A nanobody against D,D-heptose 1,7-bisphosphate phosphatase

The surface that this nanobody covered on D,D-heptose 1,7-bisphosphate phosphatase was made of short helices and neighbouring loops. It combined small nonpolar side chains, including prolines, with polar groups and exposed backbone available for hydrogen bonding. All the structures and binding outcomes described here were predicted by computer, and none was measured in an experiment.

The target sequence was: MKEAAVKLLILDRDGVINEDRPDFVKSPDEWLPIPGSLEAVSELSRAGYLLVVATNQSAIGRGIFDMATLNAIHAKLHRSVAESGGHIDAIFFCPHAPDAGCACRKPLPGMVLDIAKRFHVAPADCLMVGDSLRDLQAVSAVGGKPLLVRTGNGAKTEAKGDLPAGTQVFDNLAAVAQWLLHRPHPDAPARDAA

The starting nanobody was: QVQLVESGGGLVRTGGSLRLSCAASGSIFSRSIFKWYRQAPGLQREWIATIFPELPNIYASSVEGRFTGSRENEETVYLYLNNLEPEDTAVYYCEVTDVKTSRTYWGQGTQVTVSS

Residues are numbered sequentially along each chain, without an antibody numbering scheme.

In the starting model, the binder's CDR1 touched target G101 and C102 through R31, L108 through I33, and S140 through K35. Framework residue W47 lay against target V142 and G143. In CDR2, binder residues T50, F52, P53, L55 and I58 spread over target A103, L108, P109, A141 and V142. From CDR3, V99 met target P107 and L108, while S102 met L133 and Q137. Each design was made from the current lead, the best design up to that point, and compared with it.

The first design carried T50L in CDR2 and was a far poorer predicted binder than the starting nanobody. The threonine had rested against target A141 and formed a hydrogen bond to its backbone. With leucine there, the complex could not be modelled reliably. Leucine is larger and has no hydroxyl, so the lost bond and crowding were both plausible causes.

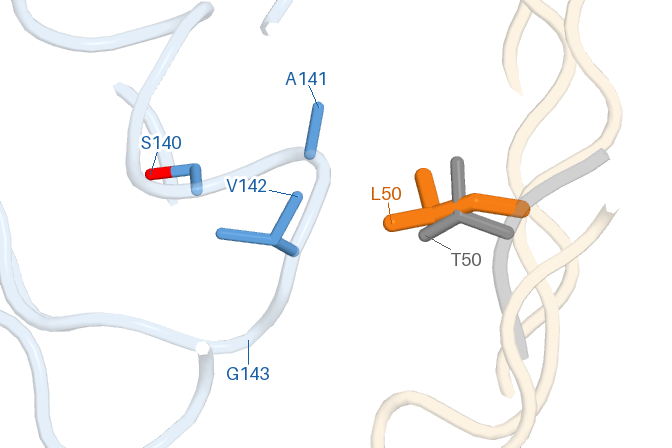
T50L is shown beside target S140, A141, V142 and G143, with the old side chain in gray, the new one in orange and the target's residues in blue. Here and below, any dashes link polar atoms that lie close in one sampled model; the description keeps to bonds found in a majority of the models.

The mutation I58V, also in CDR2, came out ahead in the prediction. Both isoleucine and valine sat against target V142, so the contacts did not explain the gain. Valine keeps the branched, nonpolar character with one carbon fewer, which may have made for an easier fit. This design became the current lead.

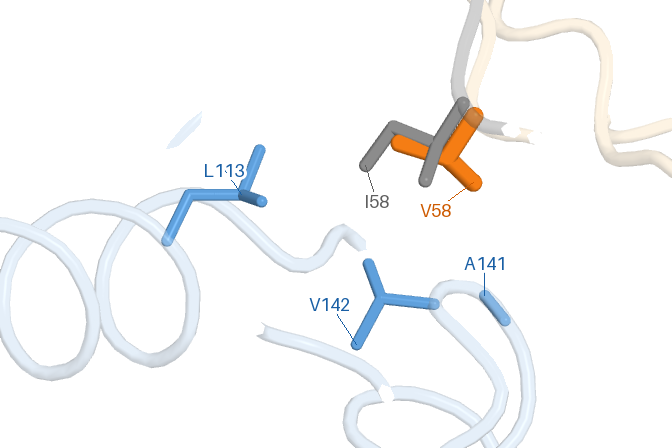
Binder mutation I58V is shown with target L113, A141 and V142.

In CDR3, V99P underperformed in silico by a wide margin. The lead's valine had leaned on target L108, whereas the proline variant had no dependable placement on the target. Proline restricts the backbone and removes its amide hydrogen, so it may have disturbed the shape of the loop despite being nonpolar and similar in size.

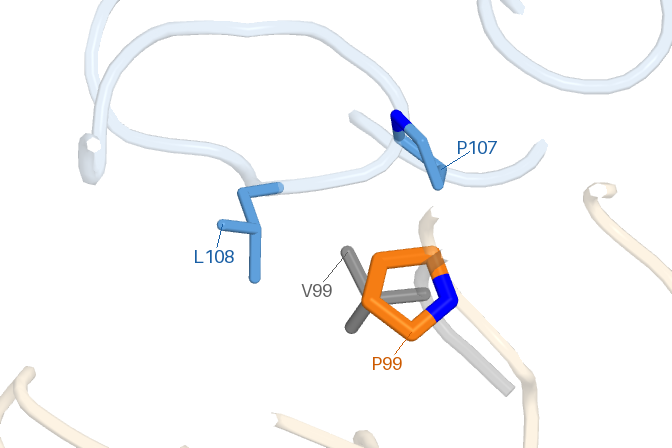
Binder mutation V99P is shown with target P107 and L108.

At the next position in CDR3, K100R left predicted binding about the same. Lysine only grazed target R134, and so did arginine. The exchange preserved a long, positively charged side chain next to a target residue of like charge, and apparently added nothing useful. The lead kept its lysine.

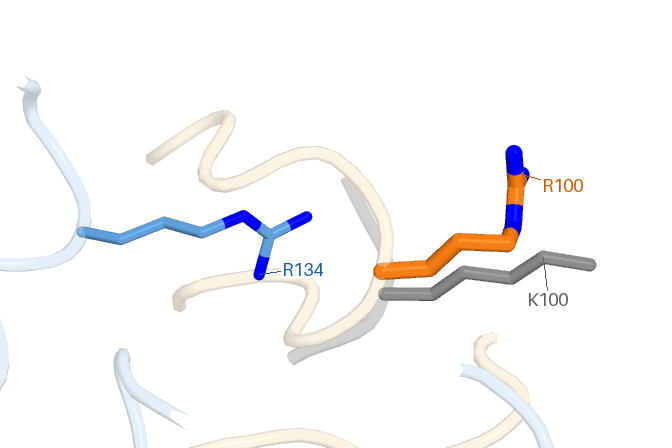
Binder mutation K100R is shown with target R134.

The design with T50N in CDR2 fell far behind in the prediction. In place of threonine's hydrogen bond and close contact with target A141, there was no trustworthy model of the complex. Asparagine can form hydrogen bonds, but its amide extends farther than threonine's hydroxyl and it lacks the methyl group. Together with the leucine result, this suggested that the site needed a particular size and geometry, which polarity alone could not supply.

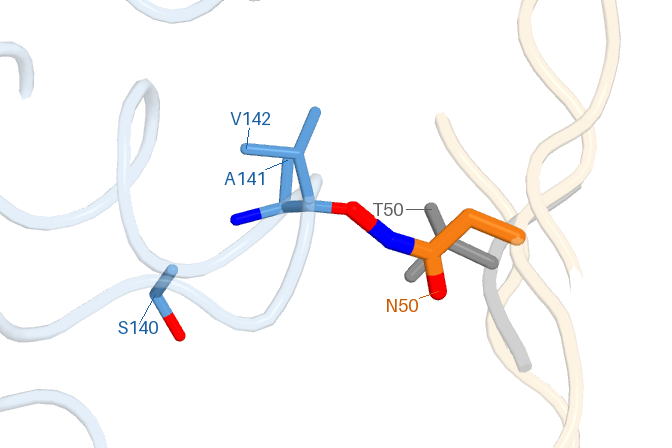
Binder mutation T50N is shown with target S140, A141 and V142.

A much poorer predicted binder came from S102R in CDR3. The serine had been hydrogen bonded to target Q137 through both its backbone and its side chain, but the arrangement of the arginine variant on the target was uncertain. A long side chain may not have fitted so close to the target helix, and its positive charge may have been unwelcome near target R134.

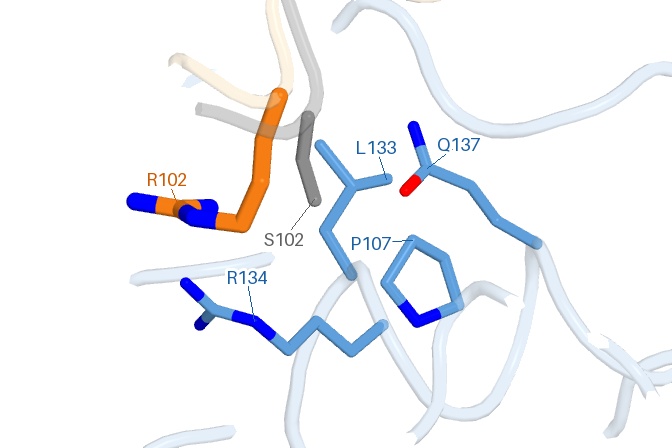
The S102R variant is laid onto the earlier design's pose, beside target P107, L133, R134 and Q137.

With V99M in CDR3, the design strongly underperformed the current lead in silico. Valine's contact with target L108 gave way to a model too uncertain to interpret. Methionine is nonpolar and leaves the backbone unrestricted, so the difficulty could not be blamed on proline's peculiarities. A compact side chain that branches next to the backbone may have suited this spot better than a long, flexible one.

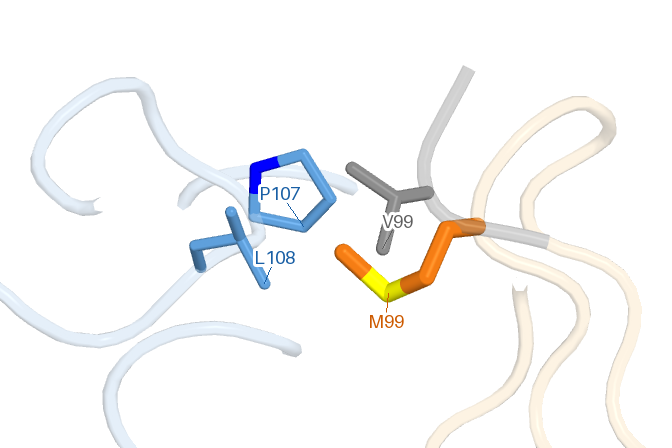
Binder mutation V99M is shown with target P107 and L108.

The CDR3 mutation T97L gave a better predicted binder. Threonine had only brushed target Q137, while leucine settled against both Q137 and P107. The longer side chain probably filled space that threonine had left open, meeting the proline ring and the carbon portion of the glutamine. The same substitution had fared very differently at binder position 50, where threonine's hydroxyl had a partner on the target. T97L joined I58V in the current lead.

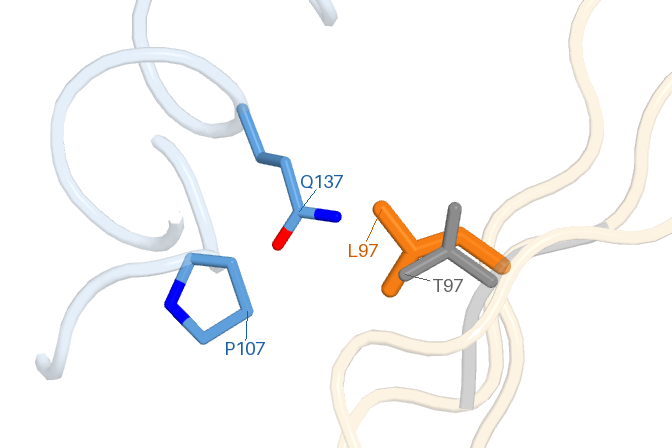
Binder mutation T97L is shown with target P107 and Q137.

Back in CDR2, F52L came out far ahead in the prediction. Phenylalanine had touched target P109 and A141, and leucine retained only the contact with P109. The contacts alone therefore did not account for the gain. One possibility was that the rigid aromatic ring had been too bulky, and that leucine let the surrounding residues seat more comfortably while still covering the proline. The mutation was carried forward with I58V and T97L.

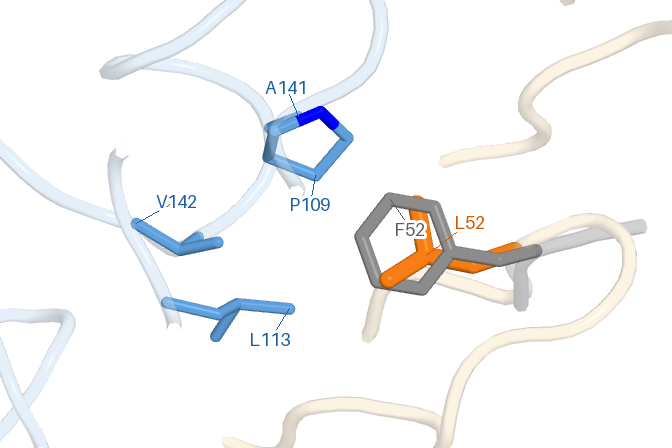
Binder mutation F52L is shown with target P109, L113, A141 and V142.

At the same position, L52G produced a far poorer predicted binder. Leucine had covered target P109, but glycine made no consistent contact with the target. Binder K35 gained a contact with target A141, while binder R31 lost both its contact with G101 and its hydrogen bond to the backbone of C102. Removing the side chain probably left a gap and loosened CDR2, with effects reaching CDR1. Of the residues tried here, the medium-sized leucine did best.

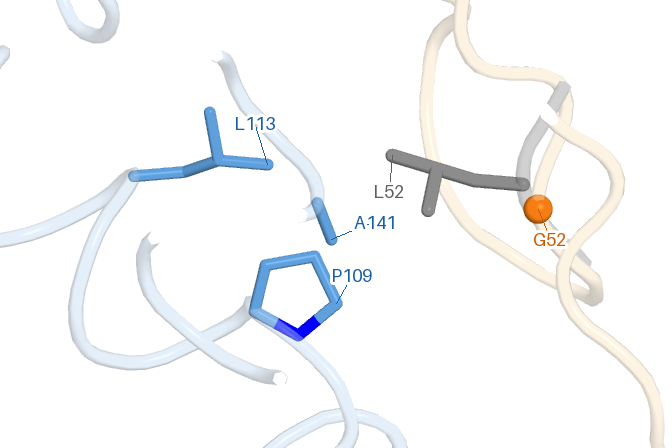
Binder mutation L52G is shown with target P109, L113 and A141.

The design carrying L55E in CDR2 underperformed in silico. Leucine had spanned target A103 and P109, whereas glutamate touched only A103. Neither target side chain can pair with a carboxylate, so the mutation likely gave up nonpolar contact without gaining a polar interaction in return. Leucine stayed in the lead.

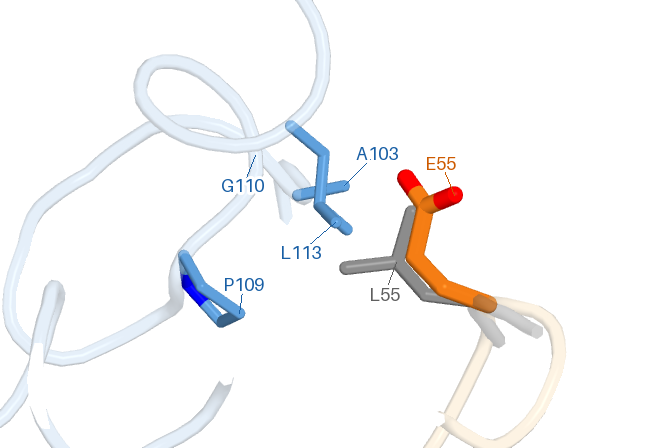
Binder mutation L55E is shown with target A103, P109, G110 and L113.

In CDR3, S102G finished about level with the current lead in the prediction. Glycine lost the side-chain hydrogen bond to target Q137 but preserved the one made by the binder's backbone. The hydroxyl thus seemed dispensable. Considered alongside the arginine variant, this suggested that the position mainly needed a small residue that let the backbone approach the target. With no clear gain, serine was retained.

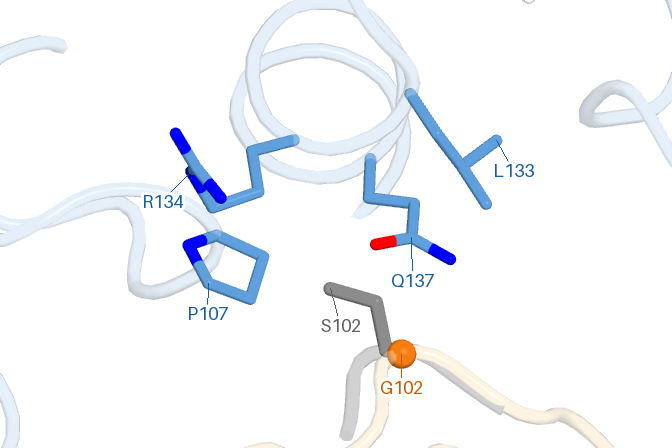
Binder mutation S102G is shown with target P107, L133, R134 and Q137.

The CDR2 mutation T50I put the design far behind in the prediction. Isoleucine touched target A141 and V142 but could not form threonine's hydrogen bond to the A141 backbone. Elsewhere, binder K35 gained a hydrogen bond to the backbone of target S140, W47 reached target A124, and L55 reached target L113, while R31 lost its contact with target G101. These changes suggested a shifted fit, and the added contacts did not compensate. Leucine, asparagine and isoleucine are all larger than threonine and all lack its hydroxyl, so the effects of size and hydrogen bonding could not be separated.

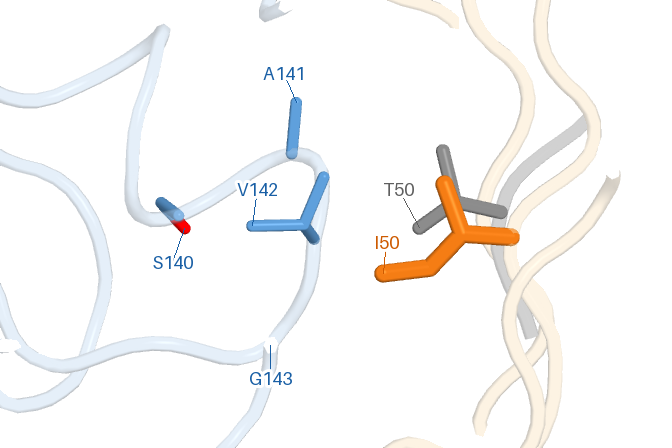
Binder mutation T50I is shown with target S140, A141, V142 and G143.

Introducing L97W in CDR3 made for a much poorer predicted binder. Leucine had lain against target P107 and Q137. Tryptophan kept Q137 and extended to S140 and A141, but left P107. Binder K35 also gained a contact with target A141 and a hydrogen bond to the backbone of S140. The large ring probably could not occupy the space that leucine filled, and contact with P107 may have mattered more than the new ones.

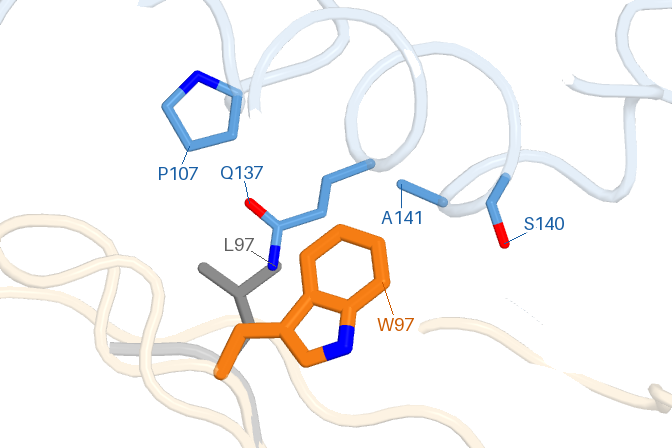
Binder mutation L97W is shown with target P107, Q137, S140 and A141.

The design with V99L in CDR3 came out behind in the prediction. In the current lead, valine touched target P107 and L108, and its backbone formed a hydrogen bond to target R134. Leucine preserved the nonpolar contacts but lost that bond, and binder S102 lost its side-chain hydrogen bond to target Q137. The extra length may have displaced the loop. Although the loss was milder than with proline or methionine, it again pointed to valine's compact shape.

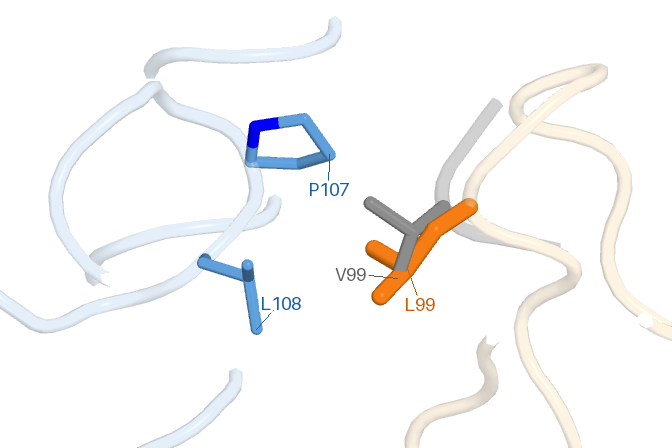
Binder mutation V99L is shown with target P107 and L108.

The best design overall combined F52L, I58V and T97L. It was a far better predicted binder than the starting nanobody, and its interface was modelled with confidence.

Its sequence was: QVQLVESGGGLVRTGGSLRLSCAASGSIFSRSIFKWYRQAPGLQREWIATILPELPNVYASSVEGRFTGSRENEETVYLYLNNLEPEDTAVYYCEVLDVKTSRTYWGQGTQVTVSS

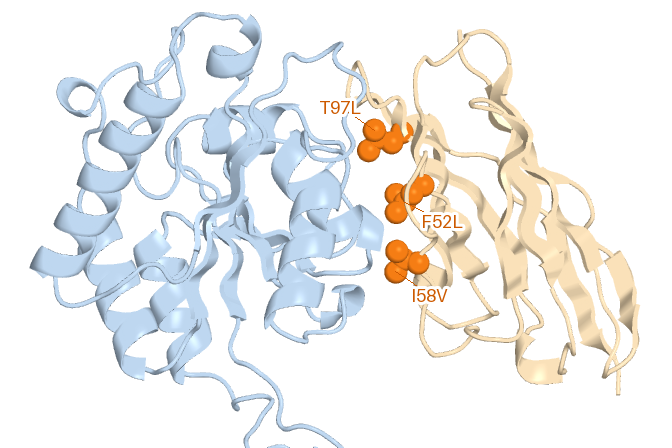
The whole final complex is shown with the target in pale blue, the binder in pale orange and the side chains that differ from the start as orange spheres.

For this target, the predictions favored nonpolar side chains of modest size, closely matched to the surface. On the binder, that meant leucine at 52 and 55 over target P109, valine at 58 against V142, leucine at 97 between P107 and Q137, and valine at 99 against P107 and L108. They also favored threonine at 50, hydrogen bonded to the backbone of target A141, and a small residue at 102 whose backbone could reach Q137. Position 100 accepted either lysine or arginine. Binder R31, I33, K35, W47 and P53 also contributed to the modelled interface, but their requirements were not tested.

The predictions weighed against larger residues at binder position 50, an aromatic ring or glycine at 52, a negative charge at 55, tryptophan at 97, proline or longer side chains at 99, and arginine at 102. Across this surface, they favored a close fit with backbone hydrogen bonds intact over bulk that merely touched more of the target.